# Designing a minibinder against Cas4

The target is Cas4, a bacterial CRISPR-associated exonuclease. Its binding site spans helices, strands and loops, mixing hydrophobic patches with polar and charged groups.

Target sequence: MIFTVSDIKQFLYCPRIIYFTYVMPVDKKPTFKMEFGKDEHLRAEGLEERRKLKIYGLEEGKRHFRLYLKSDRLGLSGILDMLIISDGQYYPVDFKDSTRPPGANHRYQLTAYSLLVEEKFGKPVRRGFIHLIPVKRTYAVDITQSMRDYAKKIITRMARIVEGEIMPSANRSRSRCRDCEFRIWCGDV

Starting binder, a 66-residue minibinder: QRLGDMSLEELAALAERFDELSDEELIAVMYYIQRRRNYGGASFRENRLFNRFFRRMARILERRQQ

Here is the predicted structure of the unmutated complex.
């Protein structure tokens, strides 16, 4: 089973989202069209191409955008927003469309991209960045061994949910359930 | 084709042509879908469809890179 990096974010929000995505396909008719704000992510990428590397604490480097990464060994795939290669070091960058500082889910998403970059390029990833587009603020994230181990544990847990076909426990924070689309199928409504 | 405002119907029509897209075009659509899932408030049905389309395009890319 190959999960996406997006699945890690969803799992950290609530493990039951993985269950409803892969195990119990709810097919009740959502009538809402997909709506996306005007080209915000494309606009952000264009702005990033002109932005100086100084905001990442780097003097020089090459930037690669929208890098597709997959690992059968990790059971993971995704498209990395940007990779900076500077002085032999590999820096994954995740662009966020949010004004809030990055939380654990964002940091483990970046860690997952770091694992994929390491496998593709055969080089360690020691640091990555999360850049908040609306407020133009960048957070450095050190990619520690404990973060790597936990990201791999998340992938294993997602695989167990899908293989076992058993609804997992919900996230401990119930405040997230108020706006959760899965609320009517979850039974915690 | 404009990615920023694609309806499910338009995405489904594009899906019939995934094999005709260049690698760059495939990655652009895959990236748009990924961002939509992460930040765009997609419904459950949309998320399932997005996941299916992402996997199909990923398989096409991988076959081309062999």
């Amino acid at each position: 089973m190959i999960f996406t990096v997006s699945d890690i974010k969803q799992f950290l929000y609530c493990p039951r989202i993985i269950y409803f995505t892969y195990v119990m396909p709810v097919d009740k008719k959502p009538t809402f069209k997909m709506e996306f704000g005007k080209d915000e992510h494309l606009r952000a990428e264009g702005l990033e191409e002109r932005r100086k590397l100084k905001i990442y604490g780097l003097e020089e480097g090459k930037r690669h955008f929208r890098l597709y990464l997959k690992s059968d060994r990790l059971g993971l795939s995704g498209i990395l927003d940007m990779l900076i290669i500077s002085d032999g070091q590999y820096y994954p960058v995740d662009f966020k469309d949010s004004t809030r500082p990055p939380g654990a889910n964002h940091r483990y998403q970046l860690t997952a991209y770091s694992l994929l970059v390491e496998e593709k390029f055969g080089k360690p990833v020691r640091r990555g960045f999360i850049h908040l587009i609306p407020v133009k603020r960048t957070y450095a994230v050190d990619i520690t061994q404990s973060m790597r181990d936990y990201a791999k544990k998340i992938i294993t847990r997602m695989a167990r949910i899908v293989e076992g076909e058993i609804m997992p426990s919900a996230n401990r924070s119930r405040s997230r359930c108020r706006d959760c689309e899965f609320r009517i199928w979850c039974g915690d409504v | 084709q404009r990615l920023g405002d694609m309806s499910l119907e338009e995405l489904a029509a594009l899906a019939e042509r995934f094999d005709e897209l260049s690698d760059e075009e495939l990655i652009a659509v895959m990236y748009y879908i990924q961002r939509r899932r992460n930040y765009g408030g997609a419904s459950f049905r949309e998320n399932r469809l997005f996941n299916r389309f992402f996997r199909r395009m990923a398989r096409i890319l991988e076959r081309r890179q062999q």

All structures and effects described here come from comparing computed models, not from measurement. Each variant is made from, and judged against, the best design so far, called the working design. Mutations always refer to the binder.

## Y31E, R35H, N38R and E62R

Q: How do Y31E, R35H, N38R and E62R alter the predicted interaction with the target?

A: It is greatly diminished, and the starting binder stays. The original residues make polar contacts: Y31 and R35 with target D81, N38 with target S6, and E62 with target K70. The variant cannot be placed reliably, so its contacts are unknown and no single mutation can be blamed.

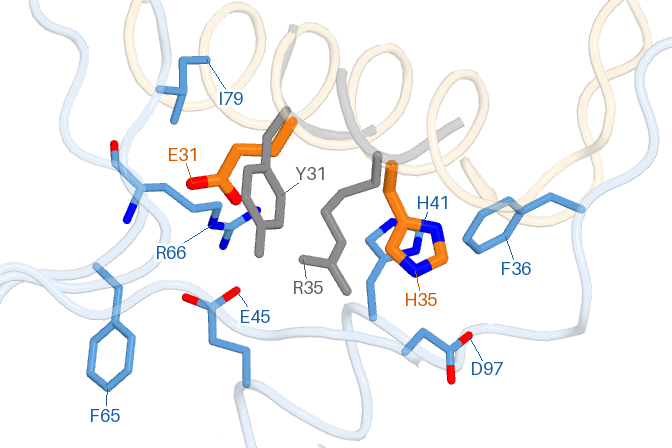
Y31E and R35H laid onto the earlier pose near target H41, R66 and I79, with old side chains gray, new ones orange and target residues blue. These views use one predicted model apiece and draw its polar contacts as dashes; the description keeps to bonds found in a majority of the models.

## Y31E

Q: In which direction does Y31E alone push predicted binding?

A: Sharply downward, so it is dropped. In the binder's second helix, Y31 rests against target R66, I79 and D81 and hydrogen-bonds to D81. Glutamate forms a salt bridge with R66 but leaves I79 and brings negative charge close to D81. Lost packing and repulsion probably outweigh the new ion pair.

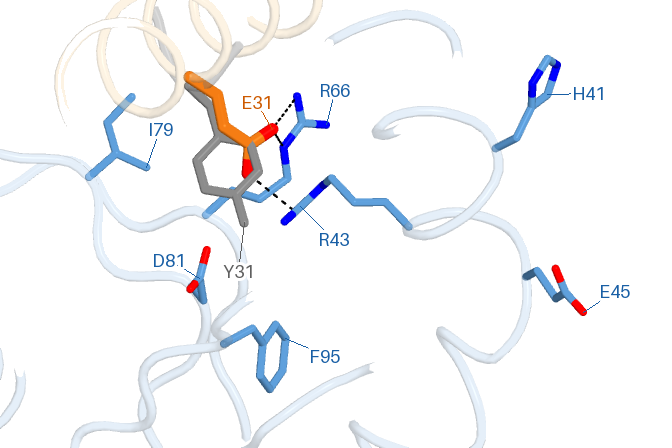
Y31E beside target R66, I79 and D81.

## R2M, G4S, Q34G and F44V

Q: Suppose R2M, G4S, Q34G and F44V are introduced. What happens to predicted binding?

A: It weakens greatly, and the set is discarded. Binder R2 and G4 make little contact, but Q34 hydrogen-bonds to target Y113 and the I79 backbone, while F44 lies against target F20, V26 and F182. Shrinking those two could remove important anchors, though no dependable pose emerges to show it.

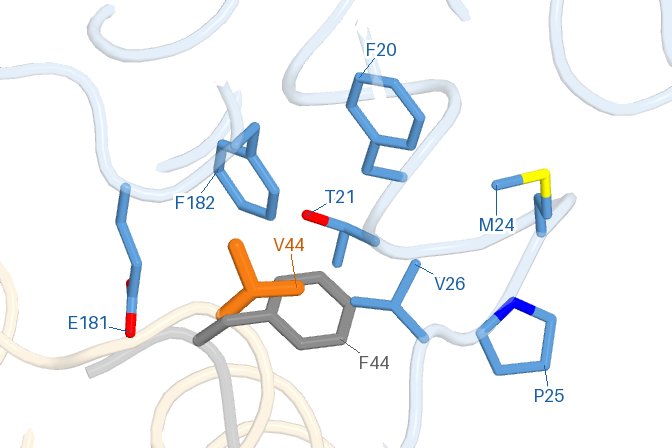
F44V laid onto the earlier pose near target F20, V26 and F182.

## Y31F, R36Y, F44Y and R48V

Q: What do Y31F, R36Y, F44Y and R48V do to the modelled interaction?

A: They diminish it and are not kept. Binder F31 retains its packing but lacks the hydroxyl that bonds to target D81, and binder Y36 loses contact with target F36. Binder Y44 trades target F20 and V26 for Y13, I17 and C180, while binder V48 meets target T21 instead of P25. Their separate effects are unknown.

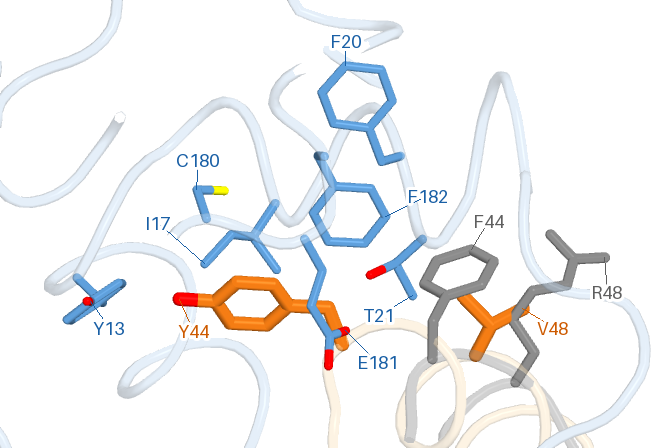
F44Y and R48V among target Y13, I17, F20 and T21.

## N51V

Q: Which way does N51V move predicted binding?

A: Upward, and it enters the working design. In the binder's third helix, N51 both touches and hydrogen-bonds to target Y22. Valine keeps only the packing. A nonpolar side chain probably suits this aromatic neighbor better, since it costs less to remove from water than an amide.

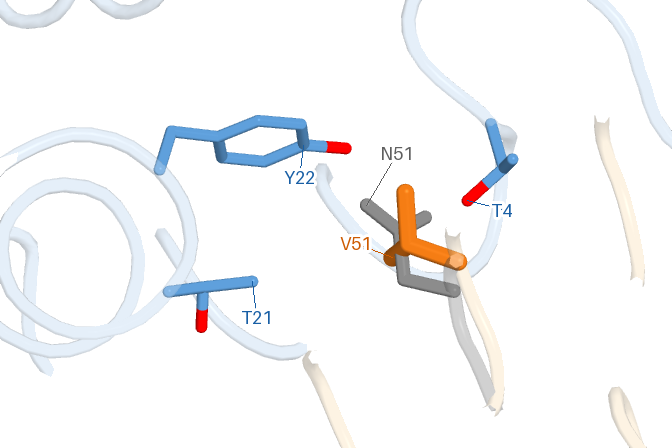
N51V beside target T21 and Y22.

## F54W

Q: If F54W is introduced, what is expected of binding?

A: It likely improves, so F54W is carried forward. In the third helix, binder F54 contacts target T4, Y68 and I79. Tryptophan leaves Y68, keeps the other two, spreads onto target S77 and G78, and hydrogen-bonds to S77. Its broader ring and NH donor seem to suit this strand, even though binder R35 loses its salt bridge to target D81.

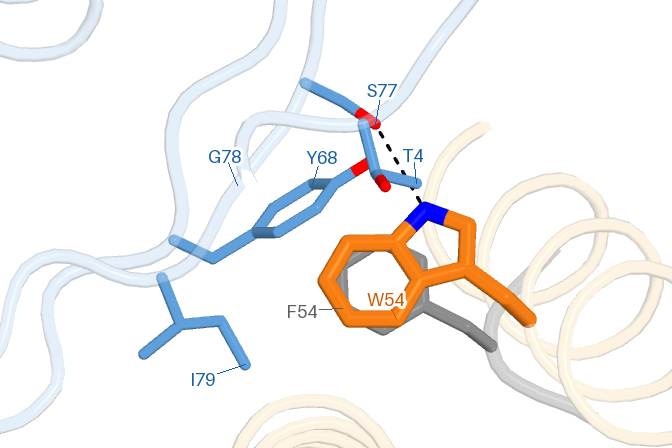
F54W against target T4, S77, G78 and I79.

## L8V, M30F, E46M and R48H

Q: How do L8V, M30F, E46M and R48H change the predicted interaction?

A: It is much diminished, and none is retained. Binder L8 loses its packing on target P30, and binder M30 loses target Y68. Binder R48 lies across target T21, P25 and V26 and bonds to the Y22 backbone, whereas the shorter histidine only grazes P25 and V26. Binder M46 finds no lasting partner. The pose also moves, obscuring the cause.

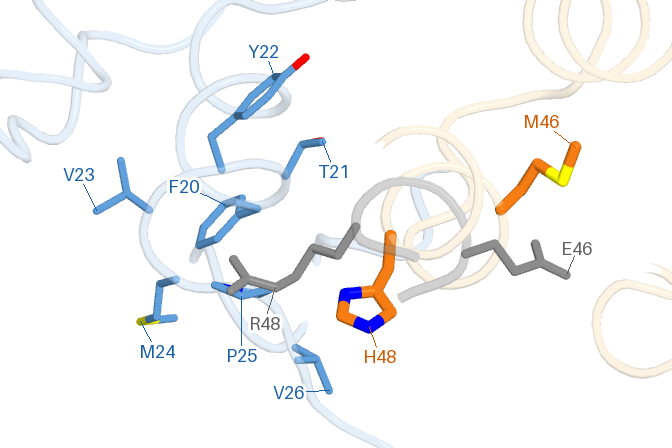
R48H and E46M, with target T21, Y22, P25 and V26.

## R36Q

Q: In which direction does R36Q push modelled binding?

A: Nowhere much, so the working design keeps arginine. Here binder R36 only brushes target M34. Glutamine settles against target F36, while binder N38 loses a hydrogen bond to target Q109. The changes may offset each other, and a positive charge seems unnecessary at this position.

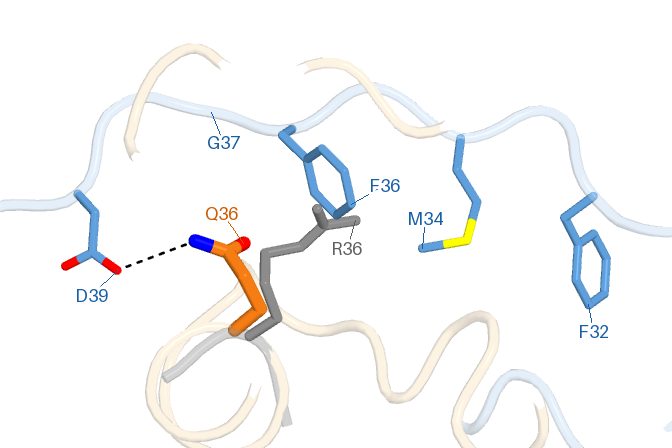
R36Q near target M34 and F36.

## N47Y

Q: Suppose the binder takes N47Y. What happens to predicted binding?

A: It weakens, and asparagine stays. In the third helix, binder N47 hydrogen-bonds to target Q10 and rests on T21, whereas tyrosine makes no stable contact. Binder R37 also loses a hydrogen bond to Q10. A compact amide apparently fits this polar spot better than a bulky ring.

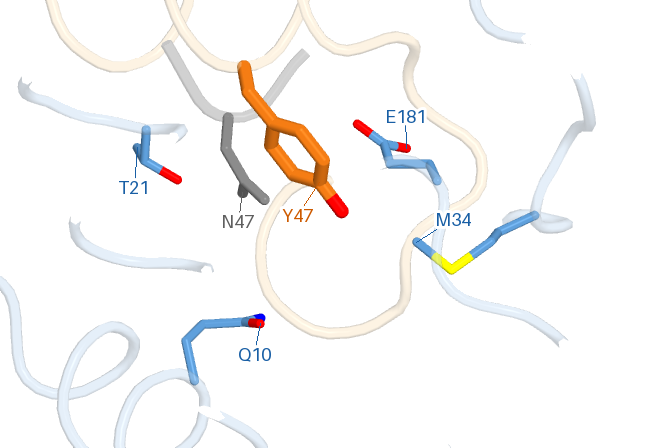
N47Y near target Q10 and T21.

## L8E, Q34E, R45K and R55E

Q: How do L8E, Q34E, R45K and R55E affect the modelled interaction?

A: It is diminished, so all are dropped. Binder Q34 bonds to target Y113 and the I79 backbone. Glutamate, which lacks the amide's donor group, bonds to target T4 and S6 instead. The other mutations give up packing on the target: P30 for L8E, D27 for R45K, and M1 and Y22 for R55E. The binder shifts, and any of these losses could contribute.

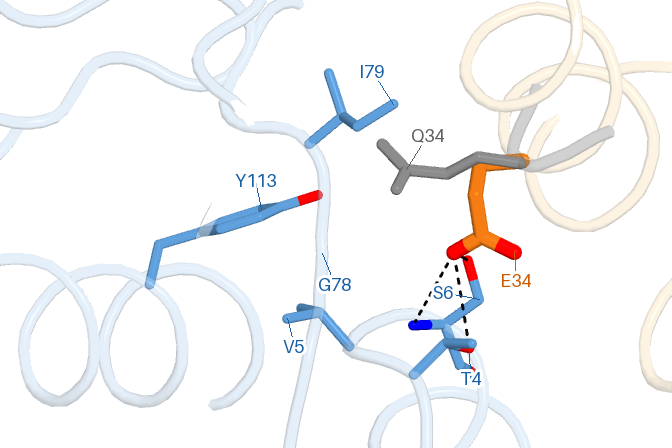
Q34E among target T4, S6, I79 and Y113.

## R36F, R37N, F44L and R48D

Q: Where do R36F, R37N, F44L and R48D send predicted binding?

A: Downward, leaving the working design unchanged. R36F adds packing on target F36, but R37N gives up hydrogen bonds to target T4 and Q10 and a salt bridge to D7. F44L keeps target F182 while exchanging F20 and W185 for V26, and binder D48 only skims target T21 and P25. The pose shifts, and the losses plausibly outweigh the gains.

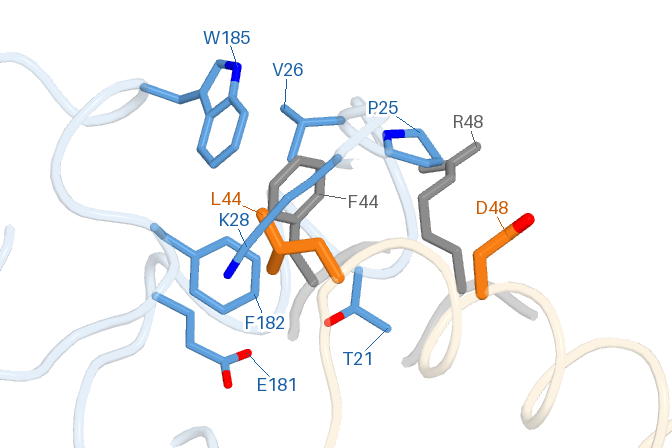
F44L and R48D near target T21, P25, V26 and F182.

## I27V, N38D, A42P and R45E

Q: Suppose I27V, N38D, A42P and R45E are made together. What is expected of binding?

A: It likely improves, and all four join the working design. Binder D38 keeps the bonds to target S6 and K9, loses one to Q109, and now packs against K9, whose positive charge may favor it. Binder P42 could stiffen its loop. I27V and R45E reduce packing on target Y68 and D27, respectively. No mutation can be credited individually.

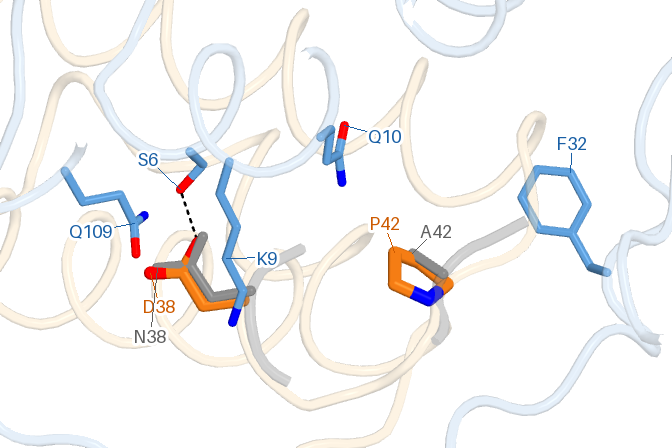
N38D and A42P near target S6, K9, Q10 and Q109.

## D5E, Y31K, R36Y and E46R

Q: How do D5E, Y31K, R36Y and E46R alter the predicted interaction?

A: It is diminished, and they are set aside. Binder E5 and K31 form salt bridges with target K33 and D81, respectively, but Y31K loses contact with target R66. R36Y trades target F36 for M34, and E46R makes no steady contact. The pose moves and binder R37 loses its bond to target Q10, so added ion pairs alone do not ensure a gain.

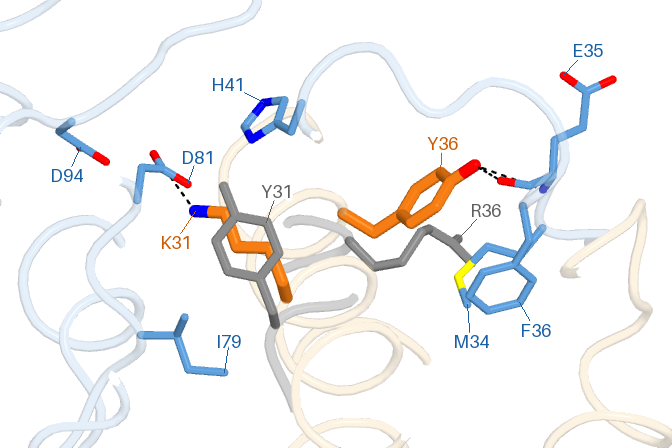
Y31K and R36Y near target M34, F36, I79 and D81.

## V27Y, Y31H, R37W and S43H

Q: In which direction do V27Y, Y31H, R37W and S43H push computed binding?

A: Steeply downward, so none is kept. Binder Y27 gains packing on target Y68 and I79, binder H31 still bonds to target D81, and binder H43 bonds to target E181. R37W stays in contact but loses the salt bridge to target D7 and side-chain bonds to T4 and Q10. That may matter, but the contacts do not fully explain so large a drop.

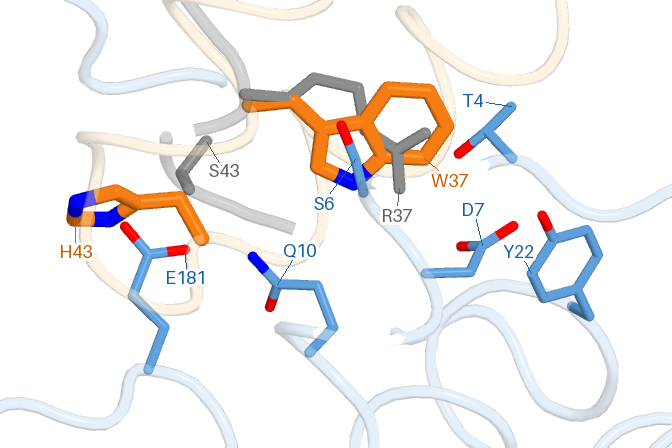
R37W and S43H with target T4, D7, Q10 and E181.

## R35M

Q: If R35M is introduced, what happens to predicted binding?

A: Probably little changes, and arginine is retained. In the working design, binder R35 makes only glancing contact with target D39, H41 and L42. Methionine packs against H41 and L42, while binder F44 loses target I17. This position seems to accept either long side chain.

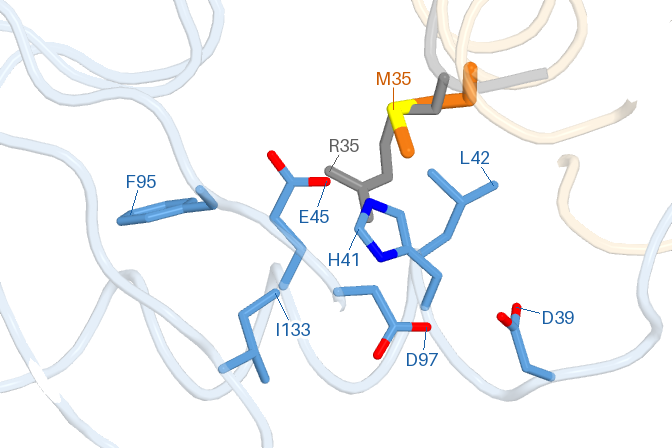
R35M beside target D39, H41 and L42.

## R37Q

Q: How does R37Q alter the modelled interaction?

A: It is diminished, so R37 stays. From the second helix, this arginine hydrogen-bonds to target T4 and Q10, rests on S6 and pairs with D7. Glutamine merely brushes S6 and Q10. Arginine's reach and charge appear to matter, consistent with the declines in variants carrying R37N or R37W.

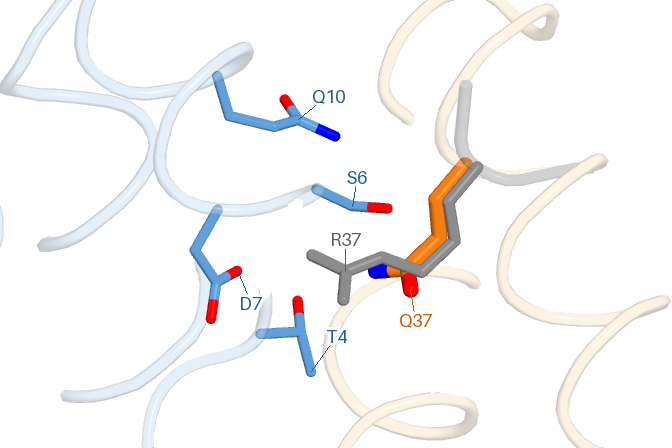
R37Q near target T4, S6, D7 and Q10.

## The resulting design

The best design carries I27V, N38D, A42P, R45E, N51V and F54W. It is predicted to bind far better than the starting binder, with a confidently modelled interface.

Final sequence: QRLGDMSLEELAALAERFDELSDEELVAVMYYIQRRRDYGGPSFEENRLFVRFWRRMARILERRQQ

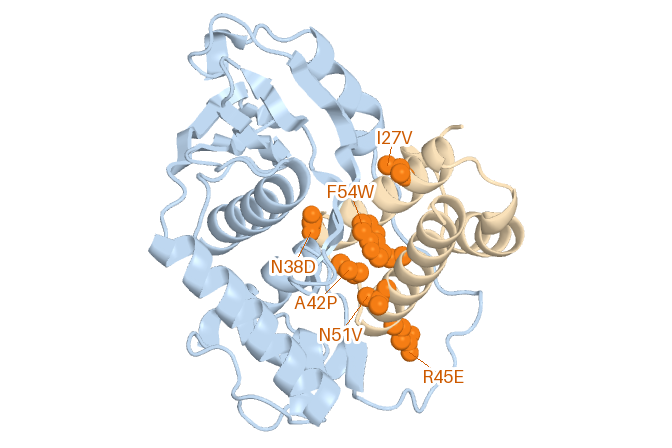
The whole final complex, with the target pale blue, the binder pale orange and side chains that differ from the start as orange spheres.

## What this target wants from a binder

The predictions favor tyrosine at binder position 31, covering target I79 and bonding to D81, and arginine at 37, reaching target T4, D7 and Q10. They also favor a small amide at 47 beside target Q10, nonpolar valine at 51 against target Y22, and tryptophan at 54 along target S77 to I79.

Binder Q34, F44 and R48 look worth preserving for hydrogen bonding, aromatic packing and reach, respectively, though they change only in combinations. Support for D38 beside target K9 is similarly indirect. Binder positions 35 and 36 appear more tolerant.

The models argue against an acid at binder position 31, a shorter neutral side chain at 37 and a bulky ring at 47. Above all, they discourage giving up a side chain that both packs and bonds in exchange for a lone salt bridge.